# Tuning an antibody against an archaeal tetraphosphatase

The binder covers a largely helical surface of an archaeal bis(5'-nucleosyl)-tetraphosphatase (asymmetrical), where acidic side chains mingle with hydrophobic ones and a loop exposes its backbone. Every structure and binding effect here is a computational judgment of a modelled interface, not a measurement.

Target: MVYGSEKILRCEKSCGAIVYRIEKEEIHILLVQMNRGHWSFPKGNIKRSETEDQTALRELKEETNLEIEIFDGFKQPVSFLSETNTLKDVIYILAKPKSLIIHRQETEIRSIHWFKFEEALDILTYDKDNEILKKALLRINDIQRIL

Starting antibody Fv: VH: DVQLQESGPSLVKPSQTLSLTCSVTGDSGGYFPPSWIRKFPGNRLEYMGYVPDEENKNYNPSLKSRISITRDTSKNQYYLDLNSVTTEDTATYYCANRRLSYWGQGTLVTVSA VL: DIVLTQSPATLSVTPGNSVSLSCRASQSVGSWLHWYQQKSHESPRLLIKAASILVSGIPSRFSGSGSGTDFTLSINSVETEDFGMYFCQQYQSNPYTFGGGTKLEIK

Folding the sequences together gives this model.
Amino acid sequence: MVYGSEKILRCEKSCGAIVYRIEKEEIHILLVQMNRGHWSFPKGNIKRSETEDQTALRELKEETNLEIEIFDGFKQPVSFLSETNTLKDVIYILAKPKSLIIHRQETEIRSIHWFKFEEALDILTYDKDNEILKKALLRINDIQRIL
Amino acid sequence: DVQLQESGPSLVKPSQTLSLTCSVTGDSGGYFPPSWIRKFPGNRLEYMGYVPDEENKNYNPSLKSRISITRDTSKNQYYLDLNSVTTEDTATYYCANRRLSYWGQGTLVTVSA
Amino acid sequence: DIVLTQSPATLSVTPGNSVSLSCRASQSVGSWLHWYQQKSHESPRLLIKAASILVSGIPSRFSGSGSGTDFTLSINSVETEDFGMYFCQQYQSNPYTFGGGTKLEIK
């Protein structure tokens, strides 16, 4: 299997969530810092028998202890090739927390933090995540207008 | 408070490598790797690039064969190298945060024989 | 690359009058557009973020509007300290790009 001009050695599929909440009329976004040092949305590999939504729910619980409620109508794919020629496909959903009690999974996560939306745009390490967050804002605004 | 300061030579000869340092204070966690921007005589601004880690190099395509951005995380310093410069690379060079909402003071680099 | 076209290139105004500066994008940038002021020998100063949000500490006579491809920076009752260069900048997609600028000068 080929991605652009590169030969693919492995494929991985992950699902994660952009989790937001409103505090004092400002959007806050949940970001995690991986042990390697980069900041991203929480995500993890899909297990053989899971749907994308089930994966997001499980990974959020494992990595952050958050239980989340998924908003329909937002699924954002991103694909990239790692230095080890692994094709990484990630699907991000949009969600809100059911509770605010956070406990990080120390084996994978260095830090977990709620950032104001504009701060999240600064802190996200990769352009692809930044682009997805910008798309999420449009959906968040639509949701908040109805609520 | 995060602060950014550019440093390096003010004069570089054609065909040499232009090398600049962005020193970052107030970001001990390394959360905010800077972007590099330059302003030419005549007020044209050009975004140069941003490198959050070794696997993600986001260079302006116009520069990608000549530009290298690296870092020393122990010193919280970031390095811009621009190879094979010409007089057209004379500009004021800035580092700024990712969203370009705050900028260093800038340093003028003149490329001249 | 997304091209930003600013007009006019130069705008002469008597202090006390109001002005509008235009920035047009070659394709949609959503709301992801900054406006800067830059005076001689200074770094760019962010005035307006995300097309319309006034930056803390910037005088309320500055405002921004627009989305997609057409954007406007407005200065109500120009003061002598406002003369200088004004740039728009998109951060919708890489490479980020800047407009060519509008010079605001005394009439």

Numbering is sequential along each chain. Initially, the heavy chain meets the target's Asp122 and its Leu124–Tyr126 loop, while the light chain reaches the target's Phe117, Lys134 and Leu137. Each candidate is compared with the parent sequence, the best design so far.

## Candidate 1

Q: Would isoleucine in place of heavy-chain Phe32 make the binder better?

A: Probably, yes: the predicted gain is large. In CDR-H1, phenylalanine rests against the target's Asp122 and Ile123, whereas isoleucine makes no lasting contact. Heavy-chain Arg98 gains a hydrogen bond to target Asn130, but heavy-chain Arg99 loses its salt bridge to target Asp122. These contacts do not explain so large a gain. The edit enters the parent sequence.

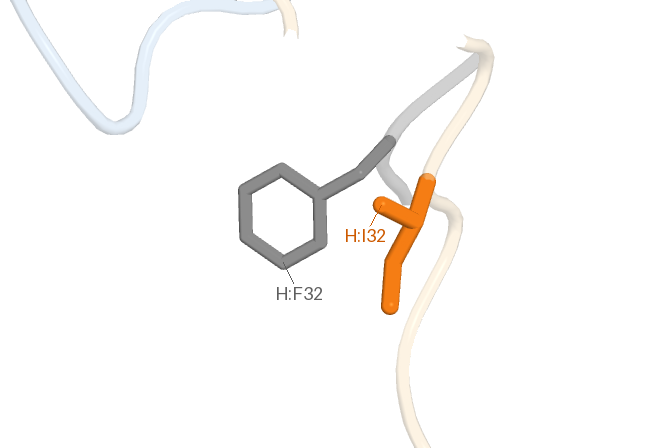
Isoleucine (orange) replaces heavy-chain Phe32 (gray, overlaid on the new pose), with no target residue (blue in other close-ups) near enough to draw. Each close-up shows one of several predicted models, with close polar atoms joined by dashes; the discussion ignores those that don't recur across predictions.

## Candidate 2

Q: Is this binder improved by lysine in place of heavy-chain Arg98?

A: It appears not; predicted binding hardly changes. This CDR-H3 arginine hydrogen-bonds to the target's Leu124–Tyr126 backbone and Asn130, and forms a salt bridge with target Asp127. Lysine keeps only the Leu124 and Asn130 bonds, which may suffice. Arginine stays.

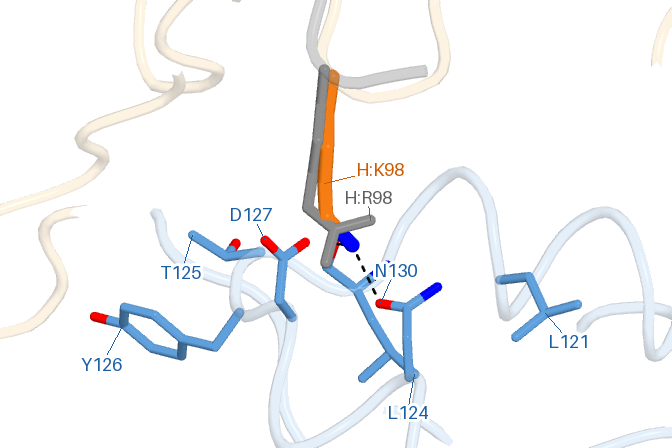
Lysine replaces heavy-chain Arg98 beside target Leu124, Asp127 and Asn130.

## Candidate 3

Q: With phenylalanine in place of heavy-chain Gly29, would the binder hold on more firmly?

A: No, about as firmly as before, by prediction. Glycine only grazes the target's Arg110. Phenylalanine nestles against the target's Trp39, Phe115 and Ile123, and its backbone bonds to target Gln33. Losing the bond from heavy-chain Arg98 to target Asn130 may offset this hydrophobic contact. The edit is dropped.

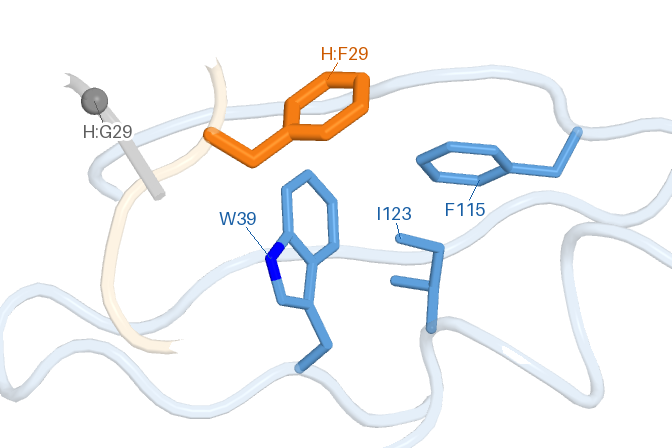
Phenylalanine replaces heavy-chain Gly29 near target Trp39, Phe115 and Ile123, with the old binder overlaid on the new pose.

## Candidate 4

Q: Would phenylalanine in place of heavy-chain Pro52 make the binder better?

A: Probably not; it looks worse in the model. This CDR-H2 proline lies against the target's Tyr126. Phenylalanine also reaches target His38 and Thr125, but hydrogen bonds vanish between heavy-chain Asp53 and target Tyr126, and between heavy-chain Arg98 and Arg99 and target Asn130. The bulky ring may disturb the fit, and proline stays.

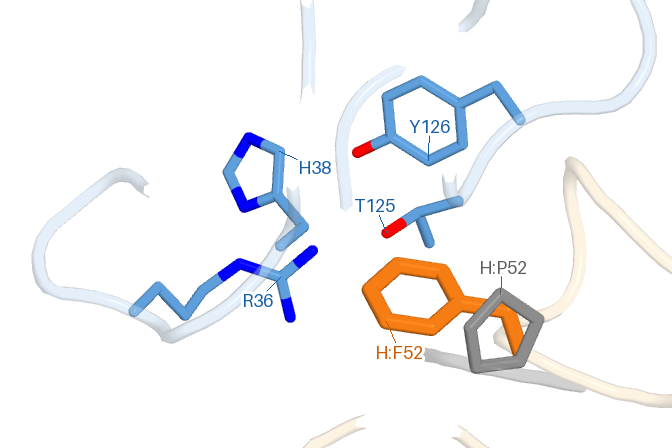
Phenylalanine replaces heavy-chain Pro52 near target His38, Thr125 and Tyr126.

## Candidate 5

Q: Is this binder improved by aspartate in place of heavy-chain Asn56 and isoleucine in place of light-chain Tyr91?

A: It appears not; predicted binding is much the same. Aspartate keeps asparagine's contact with target Tyr126 and adds a hydrogen bond to the backbone of target Asp127, though light-chain Asn94 loses its bond to that residue. Isoleucine preserves tyrosine's bond to target Lys134, which uses the binder's backbone and needs no ring. Neither edit is kept.

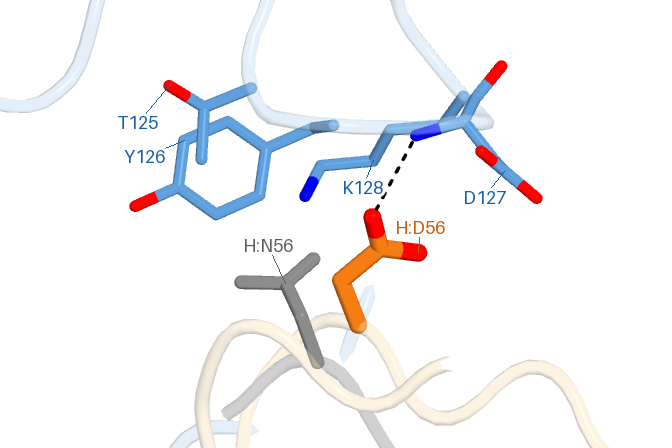
Aspartate replaces heavy-chain Asn56 near target Tyr126 and Asp127.

## Candidate 6

Q: With serine in place of heavy-chain Tyr50, would the binder hold on more firmly?

A: No, far less firmly, by prediction. Tyrosine hydrogen-bonds to the backbone of target Thr125; with serine, the model cannot place the binder reliably. Serine also carries a hydroxyl but is probably too short to span the gap. Tyrosine stays.

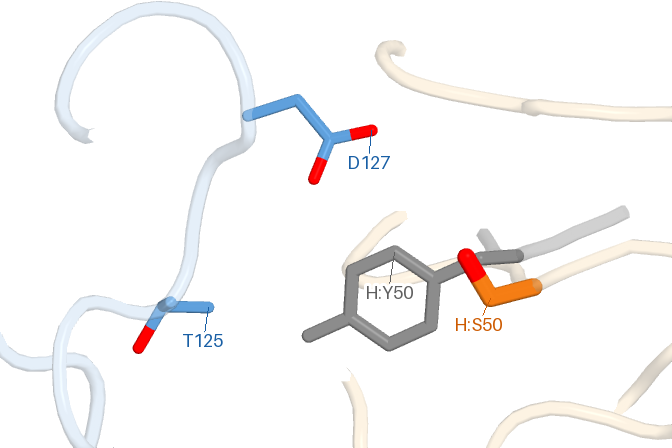
Serine replaces heavy-chain Tyr50, shown with target Thr125 and Asp127.

## Candidate 7

Q: Would isoleucine in place of heavy-chain Asn56 and tyrosine in place of heavy-chain Arg98 make the binder better?

A: Probably not; it looks far worse, and the modelled arrangement becomes uncertain. In the parent sequence, asparagine touches target Tyr126, while arginine engages the target's loop backbone and Asp127. Losing that flexible positive side chain is a plausible cause, since lysine is tolerated there, but the edits cannot be separated. Both are discarded.

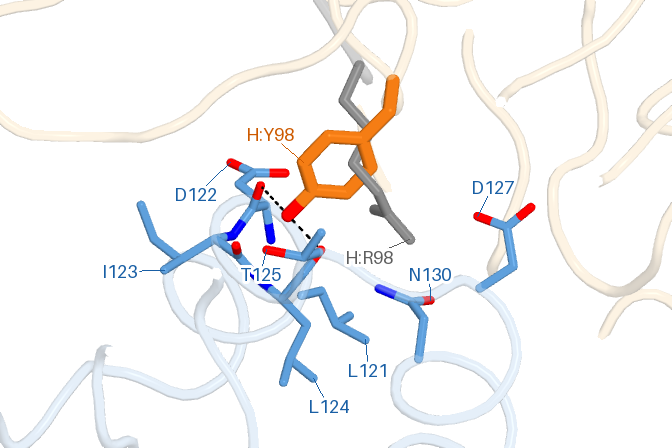
Tyrosine replaces heavy-chain Arg98, shown with target Leu124, Thr125, Asp127 and Asn130.

## Candidate 8

Q: Is this binder improved by methionine in place of heavy-chain Asp53 and glutamate in place of heavy-chain Asn56?

A: It appears not; predicted binding worsens. Methionine touches the target's Arg36, His38, Thr125 and Tyr126 but gives up aspartate's salt bridge to Arg36 and hydrogen bond to Tyr126, which heavy-chain Glu55 takes over. Glutamate, like asparagine, meets target Tyr126, but brings negative charge near target Asp127. Either edit could be responsible, and neither is kept.

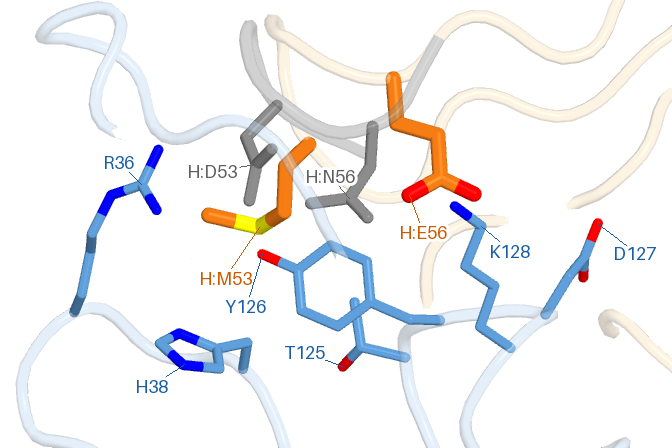
Methionine and glutamate replace heavy-chain Asp53 and Asn56 near target Arg36, Tyr126 and Asp127.

## Candidate 9

Q: With threonine in place of heavy-chain Arg99 and tyrosine in place of light-chain Gly30, would the binder hold on more firmly?

A: Yes, more firmly, by prediction. Arginine bonds to the target's Leu121 backbone and Asn130 but sits near the like-charged target Lys134; threonine retains only the contact with target Asp122. In CDR-L1, tyrosine reaches target Leu138, where glycine makes no lasting contact. Less repulsion, added hydrophobic contact or both may help. Both edits join the parent sequence.

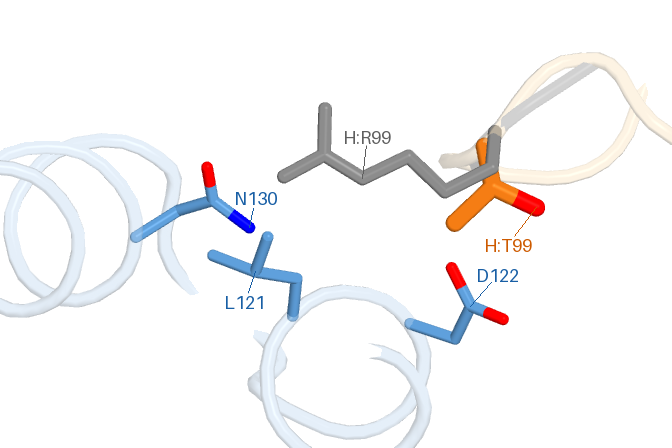
Threonine replaces heavy-chain Arg99 near target Leu121, Asp122 and Asn130.

## Candidate 10

Q: Would lysine in place of heavy-chain Arg98 and phenylalanine in place of light-chain Trp32 make the binder better?

A: Probably, yes, according to the model. Lysine keeps arginine's bonds to the backbone of target Leu121 and Leu124, loses the salt bridge to target Asp127 and gains a bond to target Asn130. Phenylalanine covers the target's Phe117, Lys134 and Leu137 as tryptophan does, but leaves target Leu121, which heavy-chain Thr99 now touches. The smaller ring may fit better, though lysine's earlier neutral result comes from a different parent, so credit remains uncertain. Both edits carry forward.

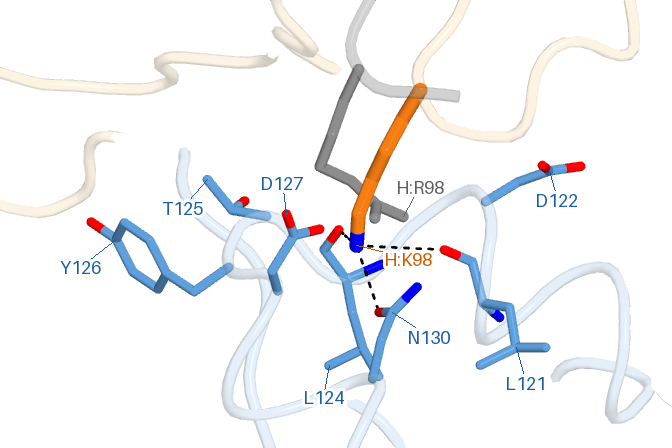
Lysine replaces heavy-chain Arg98 near target Leu121, Leu124, Asp127 and Asn130.

## Candidate 11

Q: Is this binder improved by arginine in place of heavy-chain Asn97?

A: It appears so; predicted binding strengthens. Asparagine scarcely reaches target Asp122, whereas arginine lies against it. Neighbouring heavy-chain Lys98 gains a salt bridge to target Asp127 and a bond to the backbone of target Tyr126. Positive charge probably suits this acidic patch, although arginine forms no salt bridge itself. The edit is kept.

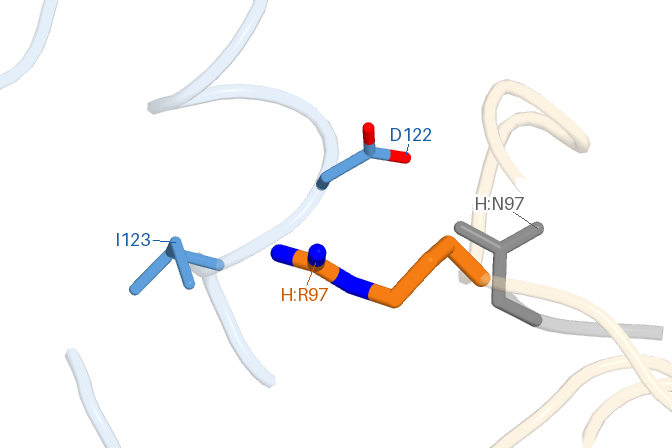
Arginine replaces heavy-chain Asn97 near target Asp122 and Ile123.

## Candidate 12

Q: With glycine in place of heavy-chain Tyr31, would the binder hold on more firmly?

A: No, about as firmly as before, by prediction. Tyrosine's contacts with the target's Gly37, His38 and Thr125 disappear, while heavy-chain Ile32 now meets target Ile123. The ring may contribute little, or its neighbour may compensate. The parent sequence is unchanged.

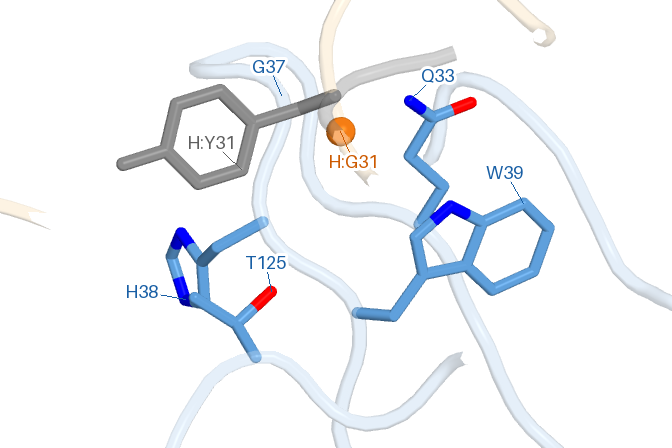
Glycine replaces heavy-chain Tyr31 near target Gly37, His38 and Thr125.

## Candidate 13

Q: Would tyrosine in place of both heavy-chain Pro52 and light-chain His34 make the binder better?

A: Probably not; it looks far worse in the model. The light-chain tyrosine hydrogen-bonds to target Glu118, which histidine only brushes. The heavy-chain tyrosine touches target Thr125 and Tyr126 as proline does, but heavy-chain Asp53 again loses its bond to Tyr126. This echoes candidate 4 and suggests that an aromatic ring fits poorly here, though the light-chain edit may share the blame. Neither is kept.

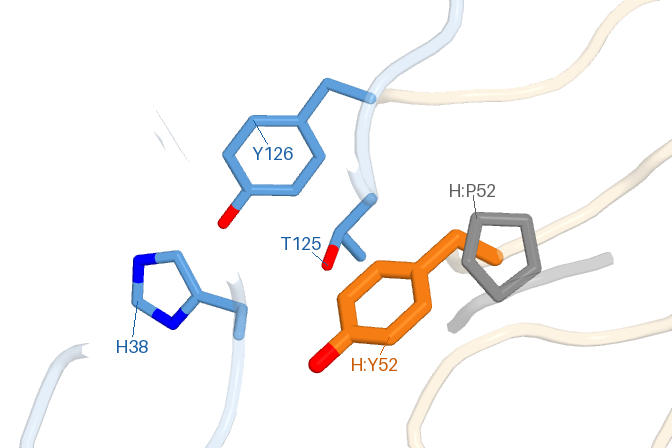
Tyrosine replaces heavy-chain Pro52 near target His38, Thr125 and Tyr126.

## Candidate 14

Q: Is this binder improved by valine in place of heavy-chain Thr99?

A: It appears not; predicted binding stays about level. Similarly shaped, valine keeps threonine's contact with target Leu121 and its backbone bond to target Asp122. It loses the side-chain bond to Asp122, so the hydroxyl seems dispensable. Threonine stays.

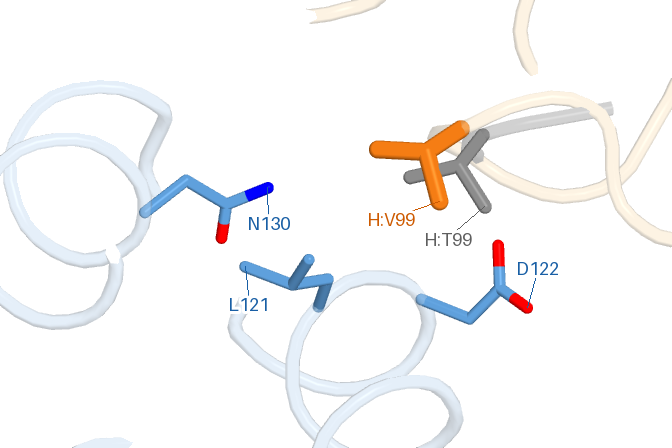
Valine replaces heavy-chain Thr99 near target Leu121, Asp122 and Asn130.

## What this target wants

The best design is candidate 11, predicted to bind far better than the start through a confidently modelled interface. It carries heavy-chain Ile32, Arg97, Lys98 and Thr99, and light-chain Tyr30 and Phe32.

Final sequence: VH: DVQLQESGPSLVKPSQTLSLTCSVTGDSGGYIPPSWIRKFPGNRLEYMGYVPDEENKNYNPSLKSRISITRDTSKNQYYLDLNSVTTEDTATYYCARKTLSYWGQGTLVTVSA VL: DIVLTQSPATLSVTPGNSVSLSCRASQSVYSFLHWYQQKSHESPRLLIKAASILVSGIPSRFSGSGSGTDFTLSINSVETEDFGMYFCQQYQSNPYTFGGGTKLEIK

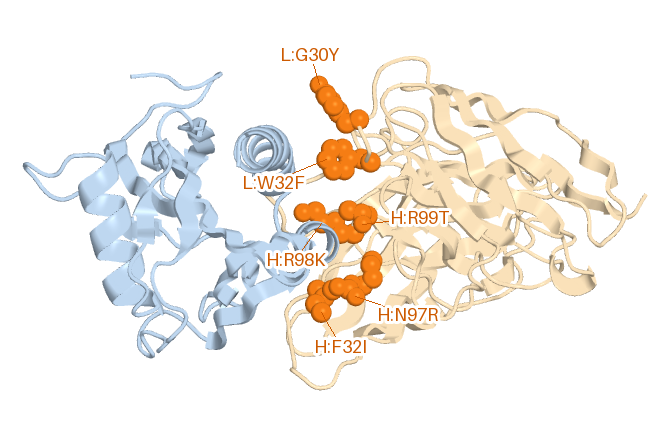
The final complex shows the target in pale blue, the binder in pale orange and the changed side chains as orange spheres.

In the heavy chain, the predictions favor positive side chains at 97 and 98, facing the target's Asp122, Asp127 and loop backbone. Tyr50 supplies a long reach to the backbone of target Thr125, while compact Pro52 and polar Asp53 fit against target Tyr126. Isoleucine is preferred to phenylalanine at 32, and threonine or valine serves at 99.

In the light chain, the favored design sets aromatic rings at 30 and 32 against the target's Phe117, Leu137 and Leu138, although each arrives alongside another edit. The backbone at 91 and 92 bonds to target Lys134.

The predictions argue against shortening heavy-chain Tyr50 or putting an aromatic ring at heavy-chain 52. More tentatively, they discourage removing the charge at heavy-chain 53 or 98. Extra contact alone, as at heavy-chain 29, need not bring a predicted gain.